# Designing a minibinder for a carboxymuconolactone decarboxylase family protein

The target is a carboxymuconolactone decarboxylase family protein from Actinomycetes, possibly just one domain of it.

Target sequence: MVDPVSNPDETTRNRSRQLVTLGMLAARGGCERELTVHAKAALTAGLTSEELLETALHSAVYCGFPRAMEFMFTIKKVLAEHELLSAS

Starting binder: SRETHRKAMNILRNYMRSAISNPGSSPSDDFDLMIKAAEKILKVYKKGIKKASGEDLKEAKEEQEHFKGGHKYFKAMYEKAKAEENQ

Predicted complex (target, then binder):
């Protein structure tokens, strides 16, 4: 994982790749395991919960409301786990 | 139109934030939020369609159909989740 503070151009490319990956997995459907892995990777790469939420929101128009909300539910589970780890 | 789309997305964003902010909510509670979001969004498209013409009307109707489908989907998911939670 690239340190998001130390290399702004690489950080932008990494963030963009994560967003594209998440959007493609959401559109494919049935990819909960992969969505979980890549949502965690996105948070490690420095994407915020708001950026993940916006990705799910945007996907609703193109891959349909149910798939976008299943992606949102995956994000919710990952954020809850991440916050628990941060609190301990 | 772009205004109708923006209004719909703002509603959905707010409901998504509500779902995310409650990690202890039951599956049926989350599905109910999505049903409510779809209902409000469908009202926005109903109004937007009345004011639209041409390409904007075609787009608005397509978007409305996506949310009608989602509304039906989450109603079914709600009932399934409710039944499982009561066992």
């Amino acid at each position: 994982m690239v340190d998001p503070v130390s290399n702004p151009d690489e950080t932008t490319r990494n963030r963009s790749r994560q967003l594209v990956t998440l959007g493609m997995l959401a559109a494919r459907g049935g990819c909960e395991r992969e969505l979980t892995v890549h949502a965690k990777a996105a948070l490690t790469a420095g994407l915020t919960s708001e950026e993940l939420l916006e990705t799910a929101l945007h996907s609703a128009v193109y891959c349909g409301f149910p798939r976008a909300m299943e992606f949102m539910f995956t994000i919710k589970k990952v954020l809850a786990e991440h916050e628990l780890l941060s609190a301990s | 139109s772009r205004e109708t789309h923006r209004k719909a997305m703002n509603i959905l964003r707010n409901y998504m934030r509500s779902a995310i902010s409650n990690p202890g909510s039951s599956p049926s509670d989350d599905f109910d939020l999505m049903i409510k979001a779809a209902e409000k969004i469908l009202k926005v498209y109903k109004k937007g369609i009345k004011k639209a013409s041409g390409e904007d009307l075609k787009e608005a109707k397509e978007e409305q159909e996506h949310f009608k489908g989602g509304h039906k989907y989450f109603k079914a998911m709600y009932e399934k989740a409710k039944a499982e939670e009561n066992q």

All structures and binding outcomes here are model predictions, not measurements.

## 1. L12N and H66E

After L12N and H66E, how well is the binder predicted to bind? Far less well than the starting design, which remains the reference, our best design so far. In binder helix 1, L12 lies against target L57, F65 and M69, while H66 in helix 3 only grazes F65. The variant cannot be placed reliably, perhaps because polar and charged groups suit this oily patch poorly.

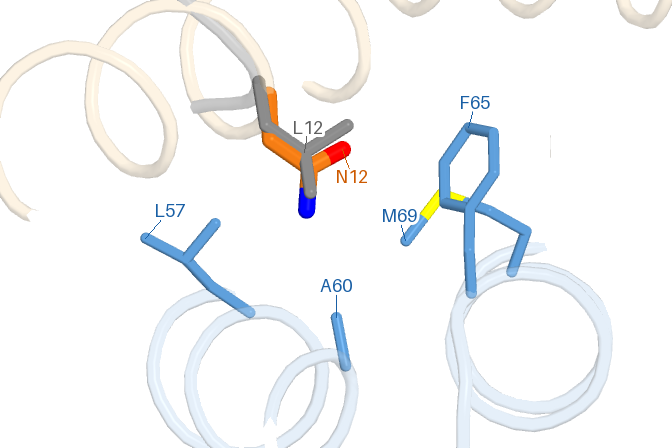
L12N, overlaid on the reference pose near target L57, F65 and M69, with the old side chain gray, the new one orange and target residues blue. Dashes in these pictures mark polar contacts in a single prediction; only those that persist from model to model count as bonds in the text.

## 2. R13Q and A38Q

Are R13Q and A38Q likely to hurt the interaction? Yes, predicted binding falls, so neither is kept. In helix 1, R13 forms a salt bridge with target E54, which glutamine reduces to a hydrogen bond. Position 38 in helix 2 skims target F65 either way. The lost charge pair may be responsible, though binder M34 also leaves target M72.

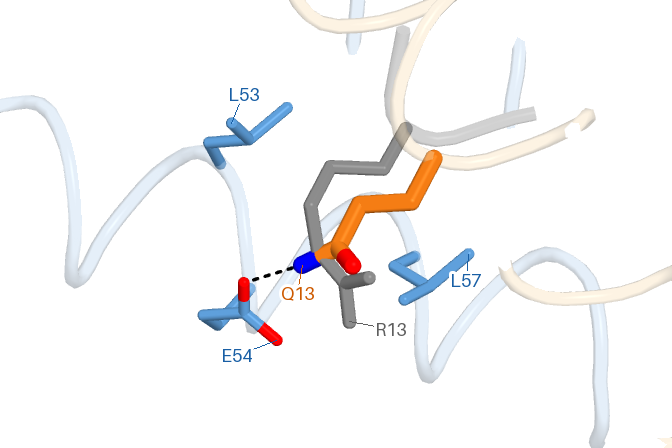
R13Q beside target L53, E54 and L57.

## 3. R13D and I20M

Do R13D and I20M raise predicted binding? They don't; they lower it sharply and are dropped. Aspartate keeps contact with target L57 but puts a negative charge near E54, removing the salt bridge. At the end of helix 1, methionine retains I20's contacts with target L53 and M72 and adds K76. The charge reversal seems the likelier cause.

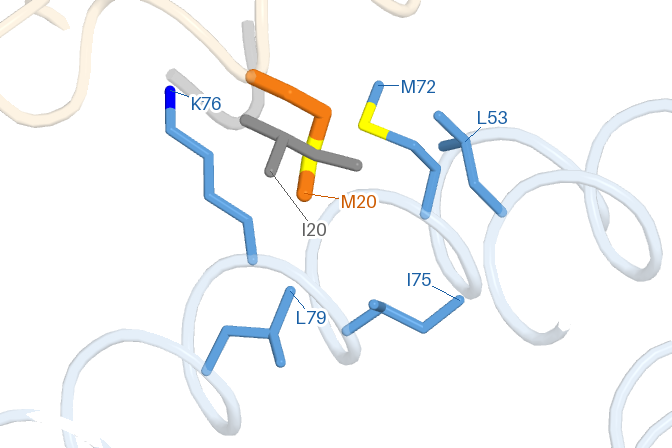
I20M among target L53, M72 and K76.

## 4. L12F and S53K

How does the binder fare with L12F and S53K? It is predicted to bind better, and this becomes the reference. Phenylalanine keeps target L57 and F65 and trades M69 for A60, while binder H66 and Y73 now also rest against F65. Loop position 53 makes no lasting contact before or after. The larger ring plausibly fills the hydrophobic patch better, although it is not tested alone.

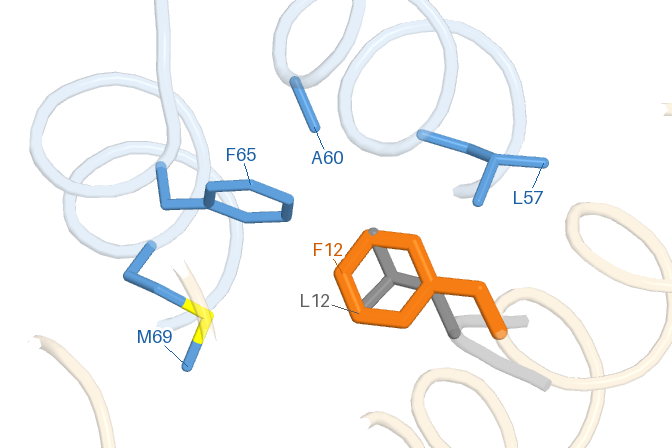
L12F beside target L57, A60, F65 and M69.

## 5. R13A and F31Q

Could R13A and F31Q harm binding? Yes, the predicted loss is large, and the reference stands. Alanine cannot pair with target E54. In helix 2, F31 spans target M69 and F73, whereas glutamine reaches only F73. Losing either the charge pair or the hydrophobic cover could be costly.

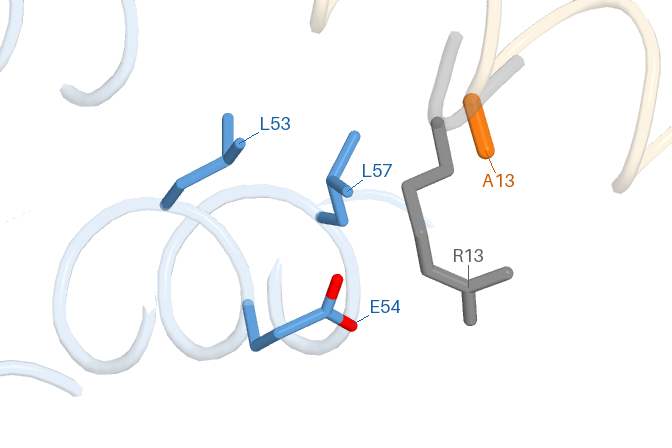
R13A near target L53, E54 and L57.

## 6. M16L and I20M

Say whether M16L and I20M raise predicted binding. They don't; it is flat, so neither is adopted. In helix 1, leucine preserves M16's contacts with target L53, A56, L57 and M72. Methionine at 20 holds target L53 and M72 and exchanges K76 for I75. These similarly sized hydrophobic residues appear to be tolerated together.

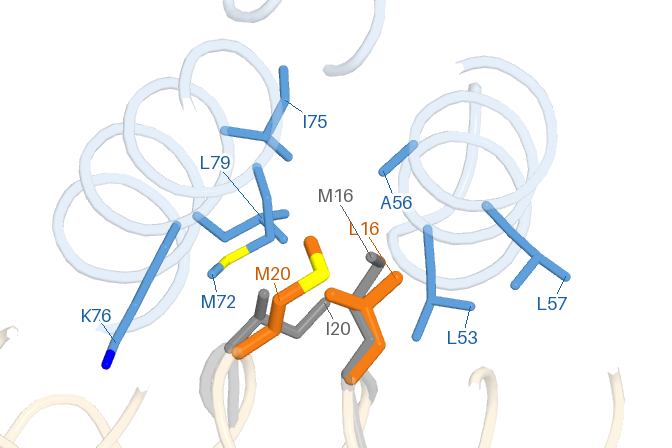
M16L and I20M against target L53, A56, L57, M72 and I75.

## 7. F31L and G70R

After F31L and G70R, how well is the binder expected to bind? Far less well, and both are discarded. No dependable complex emerges. Leucine offers target M69 and F73 less surface than F31 does. G70 in helix 3 just brushes target F65, where a long, charged arginine may not fit.

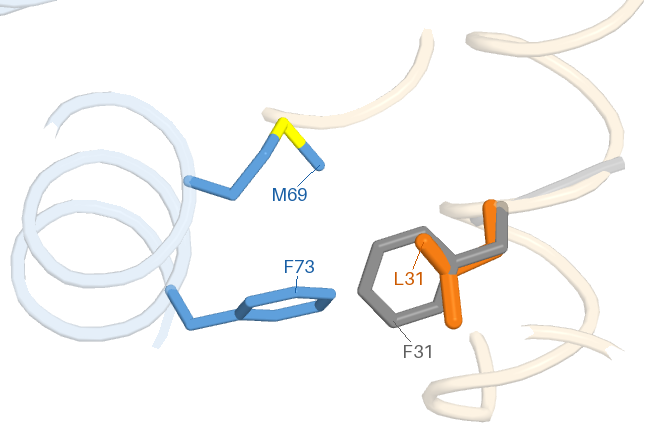
F31L, overlaid on the reference pose beside target M69 and F73.

## 8. M9R and F67Y

Would you expect M9R and F67Y to hurt the interaction? No, it is predicted to stay about the same, and the reference is unchanged. In helix 1, M9 touches target L57 and V61. Arginine gives up V61 but gains a salt bridge to E54 and a hydrogen bond to H58, perhaps an even trade. In helix 3, tyrosine meets target F65 just as F67 does.

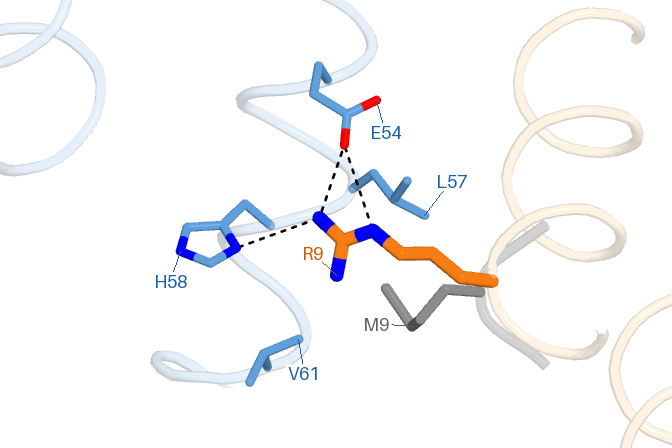
M9R near target E54, L57, H58 and V61.

## 9. R13K, I20V, D30E and F31P

Do R13K, I20V, D30E and F31P raise predicted binding? They don't; it plunges, and none is kept. The model finds no trustworthy arrangement. Lysine and glutamate preserve charge but alter the reach of R13 toward target E54 and of D30, in helix 2, toward target K76. Valine shrinks a hydrophobic contact, and proline removes a ring and may distort helix 2. Their effects cannot be separated.

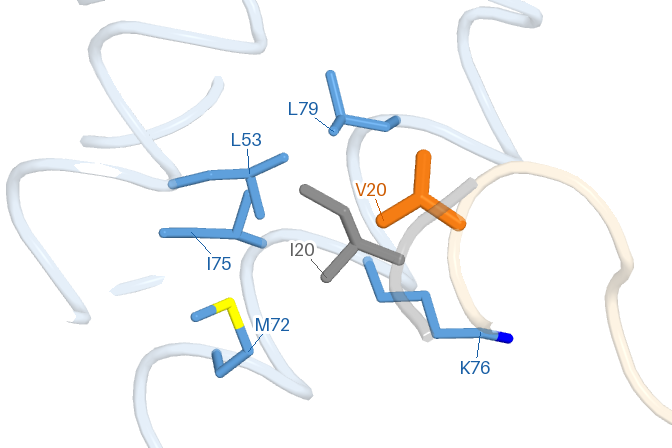
I20V near target L53, M72 and K76.

## 10. R13A, S21G, D30E and F67Y

How well is the binder predicted to bind with R13A, S21G, D30E and F67Y? Far less well, so the reference holds. Its placement is uncertain, but alanine again rules out the bridge to target E54, and glutamate lengthens the partner of target K76. S21 has no stable target contact, though glycine could loosen the end of helix 1. F67Y is an unlikely sole cause, given round 8.

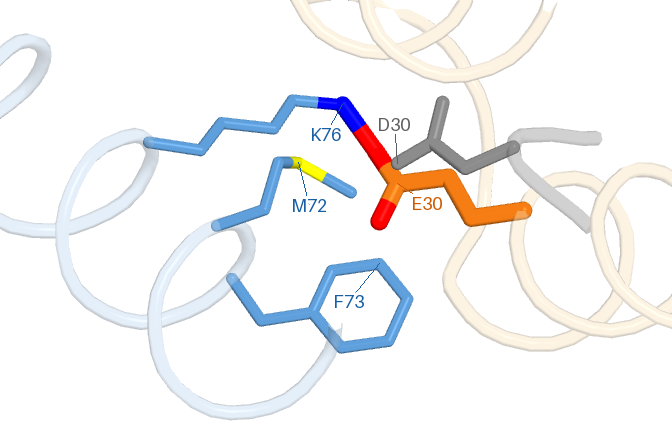
D30E beside target M72, F73 and K76.

## 11. M16A and G70Y

Are M16A and G70Y likely to hurt? Yes, the model predicts a steep decline, and both are dropped. Alanine at 16 keeps only target M72, losing L53, A56 and L57. Tyrosine at 70 gains contact with target F65 and P66. That may be too little to offset a gap in the hydrophobic center, or its bulk may itself be harmful.

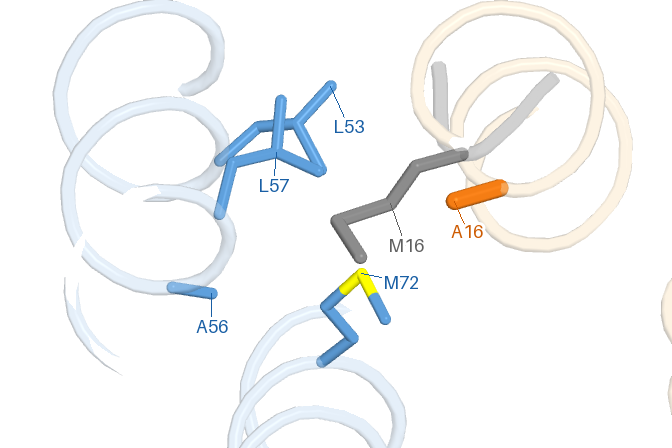
M16A facing target L53, A56, L57 and M72.

## 12. I20L and S25D

Say whether I20L and S25D raise predicted binding. They don't; they lower it, leaving the reference unchanged. Leucine keeps I20's partners and adds target I75. In the loop after helix 1, S25 hydrogen-bonds to target K76, including through the backbone, and aspartate substitutes a salt bridge. Serine's geometry may matter more than added charge, although binder A19 also loses target M72.

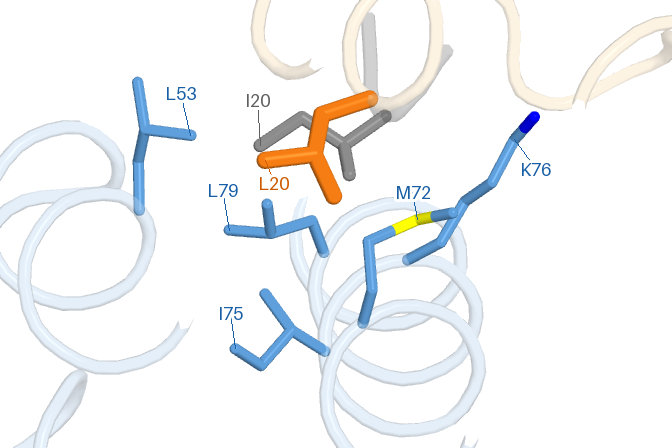
I20L among target L53, M72, I75 and K76.

## 13. S21T and S25D

After S21T and S25D, how well is the binder expected to bind? Far less well, and neither carries forward. The complex is too uncertain to read new contacts from. S25D again removes the serine that holds target K76. S21 makes no persistent target contact, so the interface does not explain why this loss exceeds that of round 12.

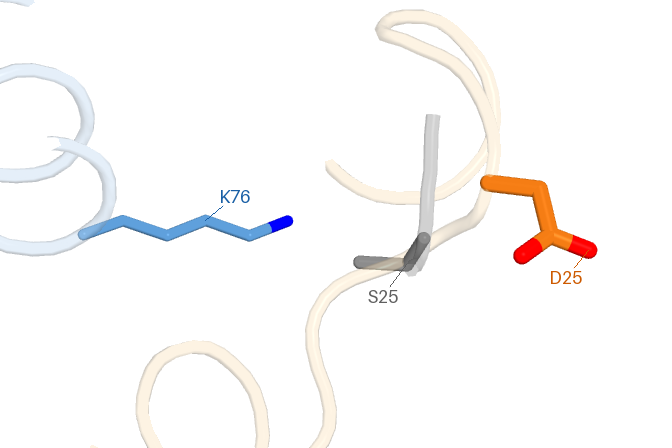
S25D, overlaid on the reference pose beside target K76.

## 14. F31W and H66F

Could F31W and H66F hurt the interaction? No, they are actually predicted to help, and the variant becomes the reference. Tryptophan covers target M69 and F73 with a broader ring. Phenylalanine at 66 forfeits histidine's hydrogen bond to the backbone of target A60 but stays against F65. Both plausibly bury more hydrophobic surface, and either could supply the gain.

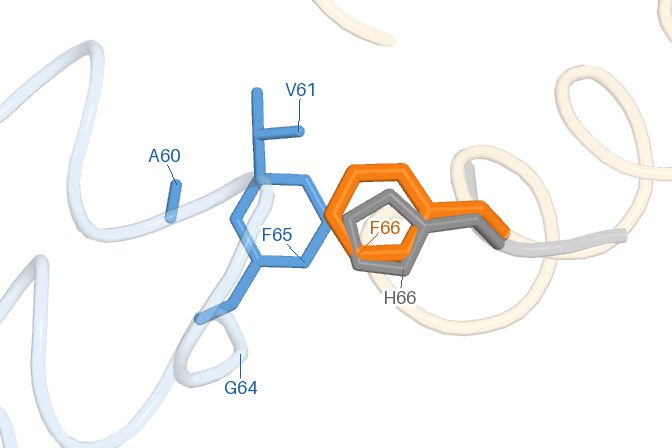
H66F beside target A60, V61, G64 and F65.

## 15. A19Q and S25N

Do A19Q and S25N raise predicted binding? They don't; they lower it and are set aside. In helix 1, glutamine retains A19's contact with target M72 and its backbone hydrogen bond to K76. Asparagine at 25 hardly reaches that lysine, losing serine's hydrogen bonds, a plausible cause. Helix 1 also sheds some contact with target L53, L57 and V61.

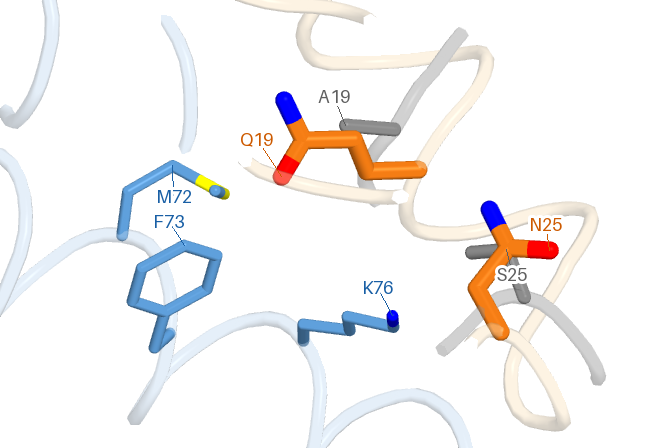
A19Q and S25N near target M72, F73 and K76.

## 16. P23M and Y73E

How does the binder fare with P23M and Y73E? It is predicted to bind far less well, so the reference stays. In the loop, methionine firms up P23's faint contact with target A80. In helix 3, Y73 lies across target F65 and P66, but glutamate keeps only P66. Putting a charge beside this nonpolar patch may be costly, as may losing the proline's rigidity.

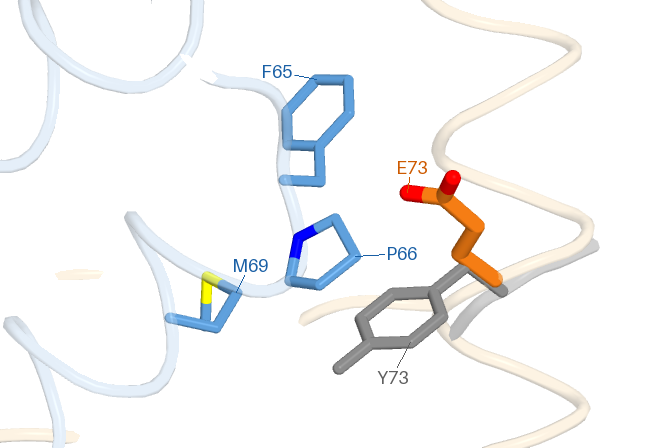
Y73E near target F65, P66 and M69.

## 17. A19I, P27K, M34L and A76K

Are A19I, P27K, M34L and A76K likely to hurt? No, they are expected to help, and all enter the new reference. Isoleucine puts a larger hydrophobic group against target M72, though position 19 loses its backbone bond to target K76. In helix 2, lysine at 27 makes a new contact with target F73, and leucine at 34 keeps M69. Binder position 76, in helix 3, stays off the interface. Closer packing may explain the gain, but no substitution is isolated.

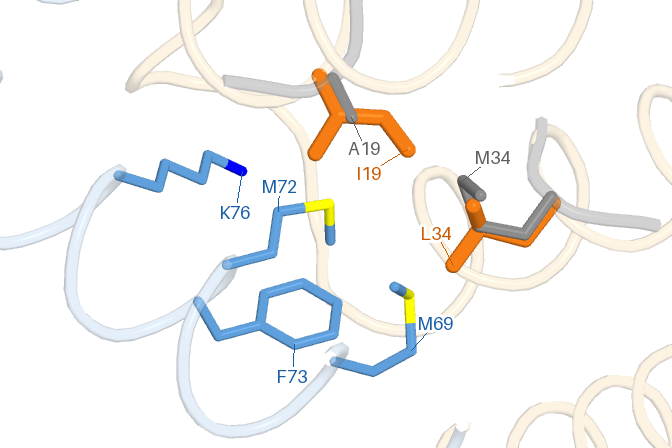
A19I and M34L beside target M69, M72, F73 and K76.

## 18. N22Y, D30L, W31Y and F66I

Say whether N22Y, D30L, W31Y and F66I raise predicted binding. They don't; they lower it greatly, and none is retained. Loop position 22 keeps its backbone bond to target K76, but leucine at 30 loses the salt bridge. Tyrosine at 31 loses target M69, as do binder F12 and M16, and isoleucine at 66 loses target A60. These losses seem to outweigh new backbone bonds from binder I19 and I20 to target K76.

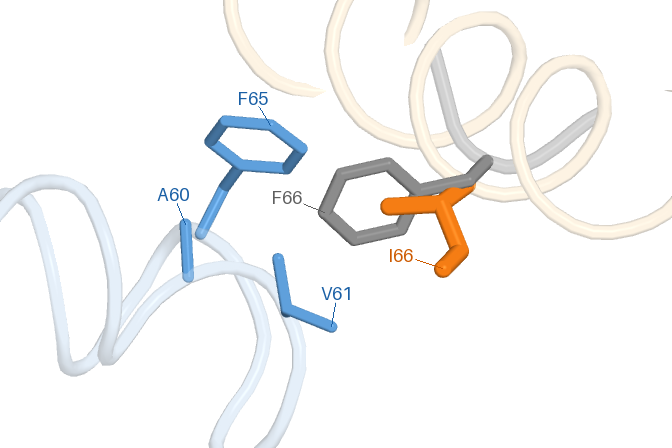
F66I near target A60, V61 and F65.

## 19. R13I, I20Q, D30G and F74L

After R13I, I20Q, D30G and F74L, how well is the binder predicted to bind? Far less well, and the reference stands. No credible binding mode is found. The substitutions remove the charges that pair with target E54 and K76 and make position 20 polar amid target L53, M72, I75 and L79. They also take away the helix 3 ring that meets target F65 and M69. Any of these could contribute.

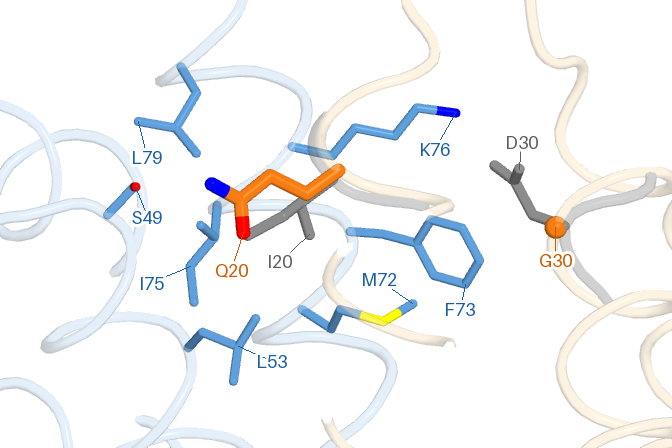
I20Q and D30G, overlaid on the reference pose near target L53, M72, F73 and K76.

## What the target wants from a binder

The best design comes from round 17 and carries L12F, A19I, P27K, F31W, M34L, S53K, H66F and A76K. It is predicted to bind far better than the start, with a confidently modelled interface.

Final binder: SRETHRKAMNIFRNYMRSIISNPGSSKSDDWDLLIKAAEKILKVYKKGIKKAKGEDLKEAKEEQEFFKGGHKYFKKMYEKAKAEENQ

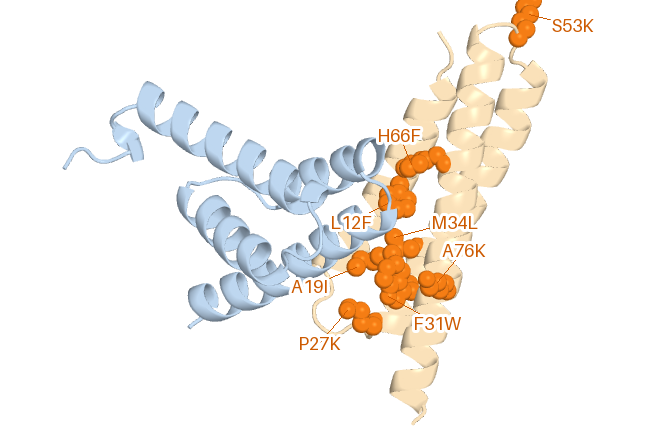
The final complex, with the target pale blue, the binder pale orange and side chains that differ from the start as orange spheres.

The predictions favor a broad hydrophobic face, although substitutions always come in groups, so individual preferences are inferences. Binder F12, M16, I19 and I20 cover the target surface around L53, L57 and M72, and positions 16 and 20 appear to accept similar nonpolar residues. Binder W31 spans target M69 and F73, supported by L34 and K27. Aromatic rings at binder positions 66, 67, 73 and 74 surround target F65.

Around this face, the predictions favor binder R13 paired with target E54, and binder D30 and S25 holding target K76. Every variant replacing one of these three fares worse. Binder R17 also pairs with target E50 but is never varied.

The models argue against small or polar residues at binder positions 12, 16, 20 and 31, acidic ones at 66 and 73, and bulky replacements for G70. A new contact or salt bridge alone does not ensure better predicted binding.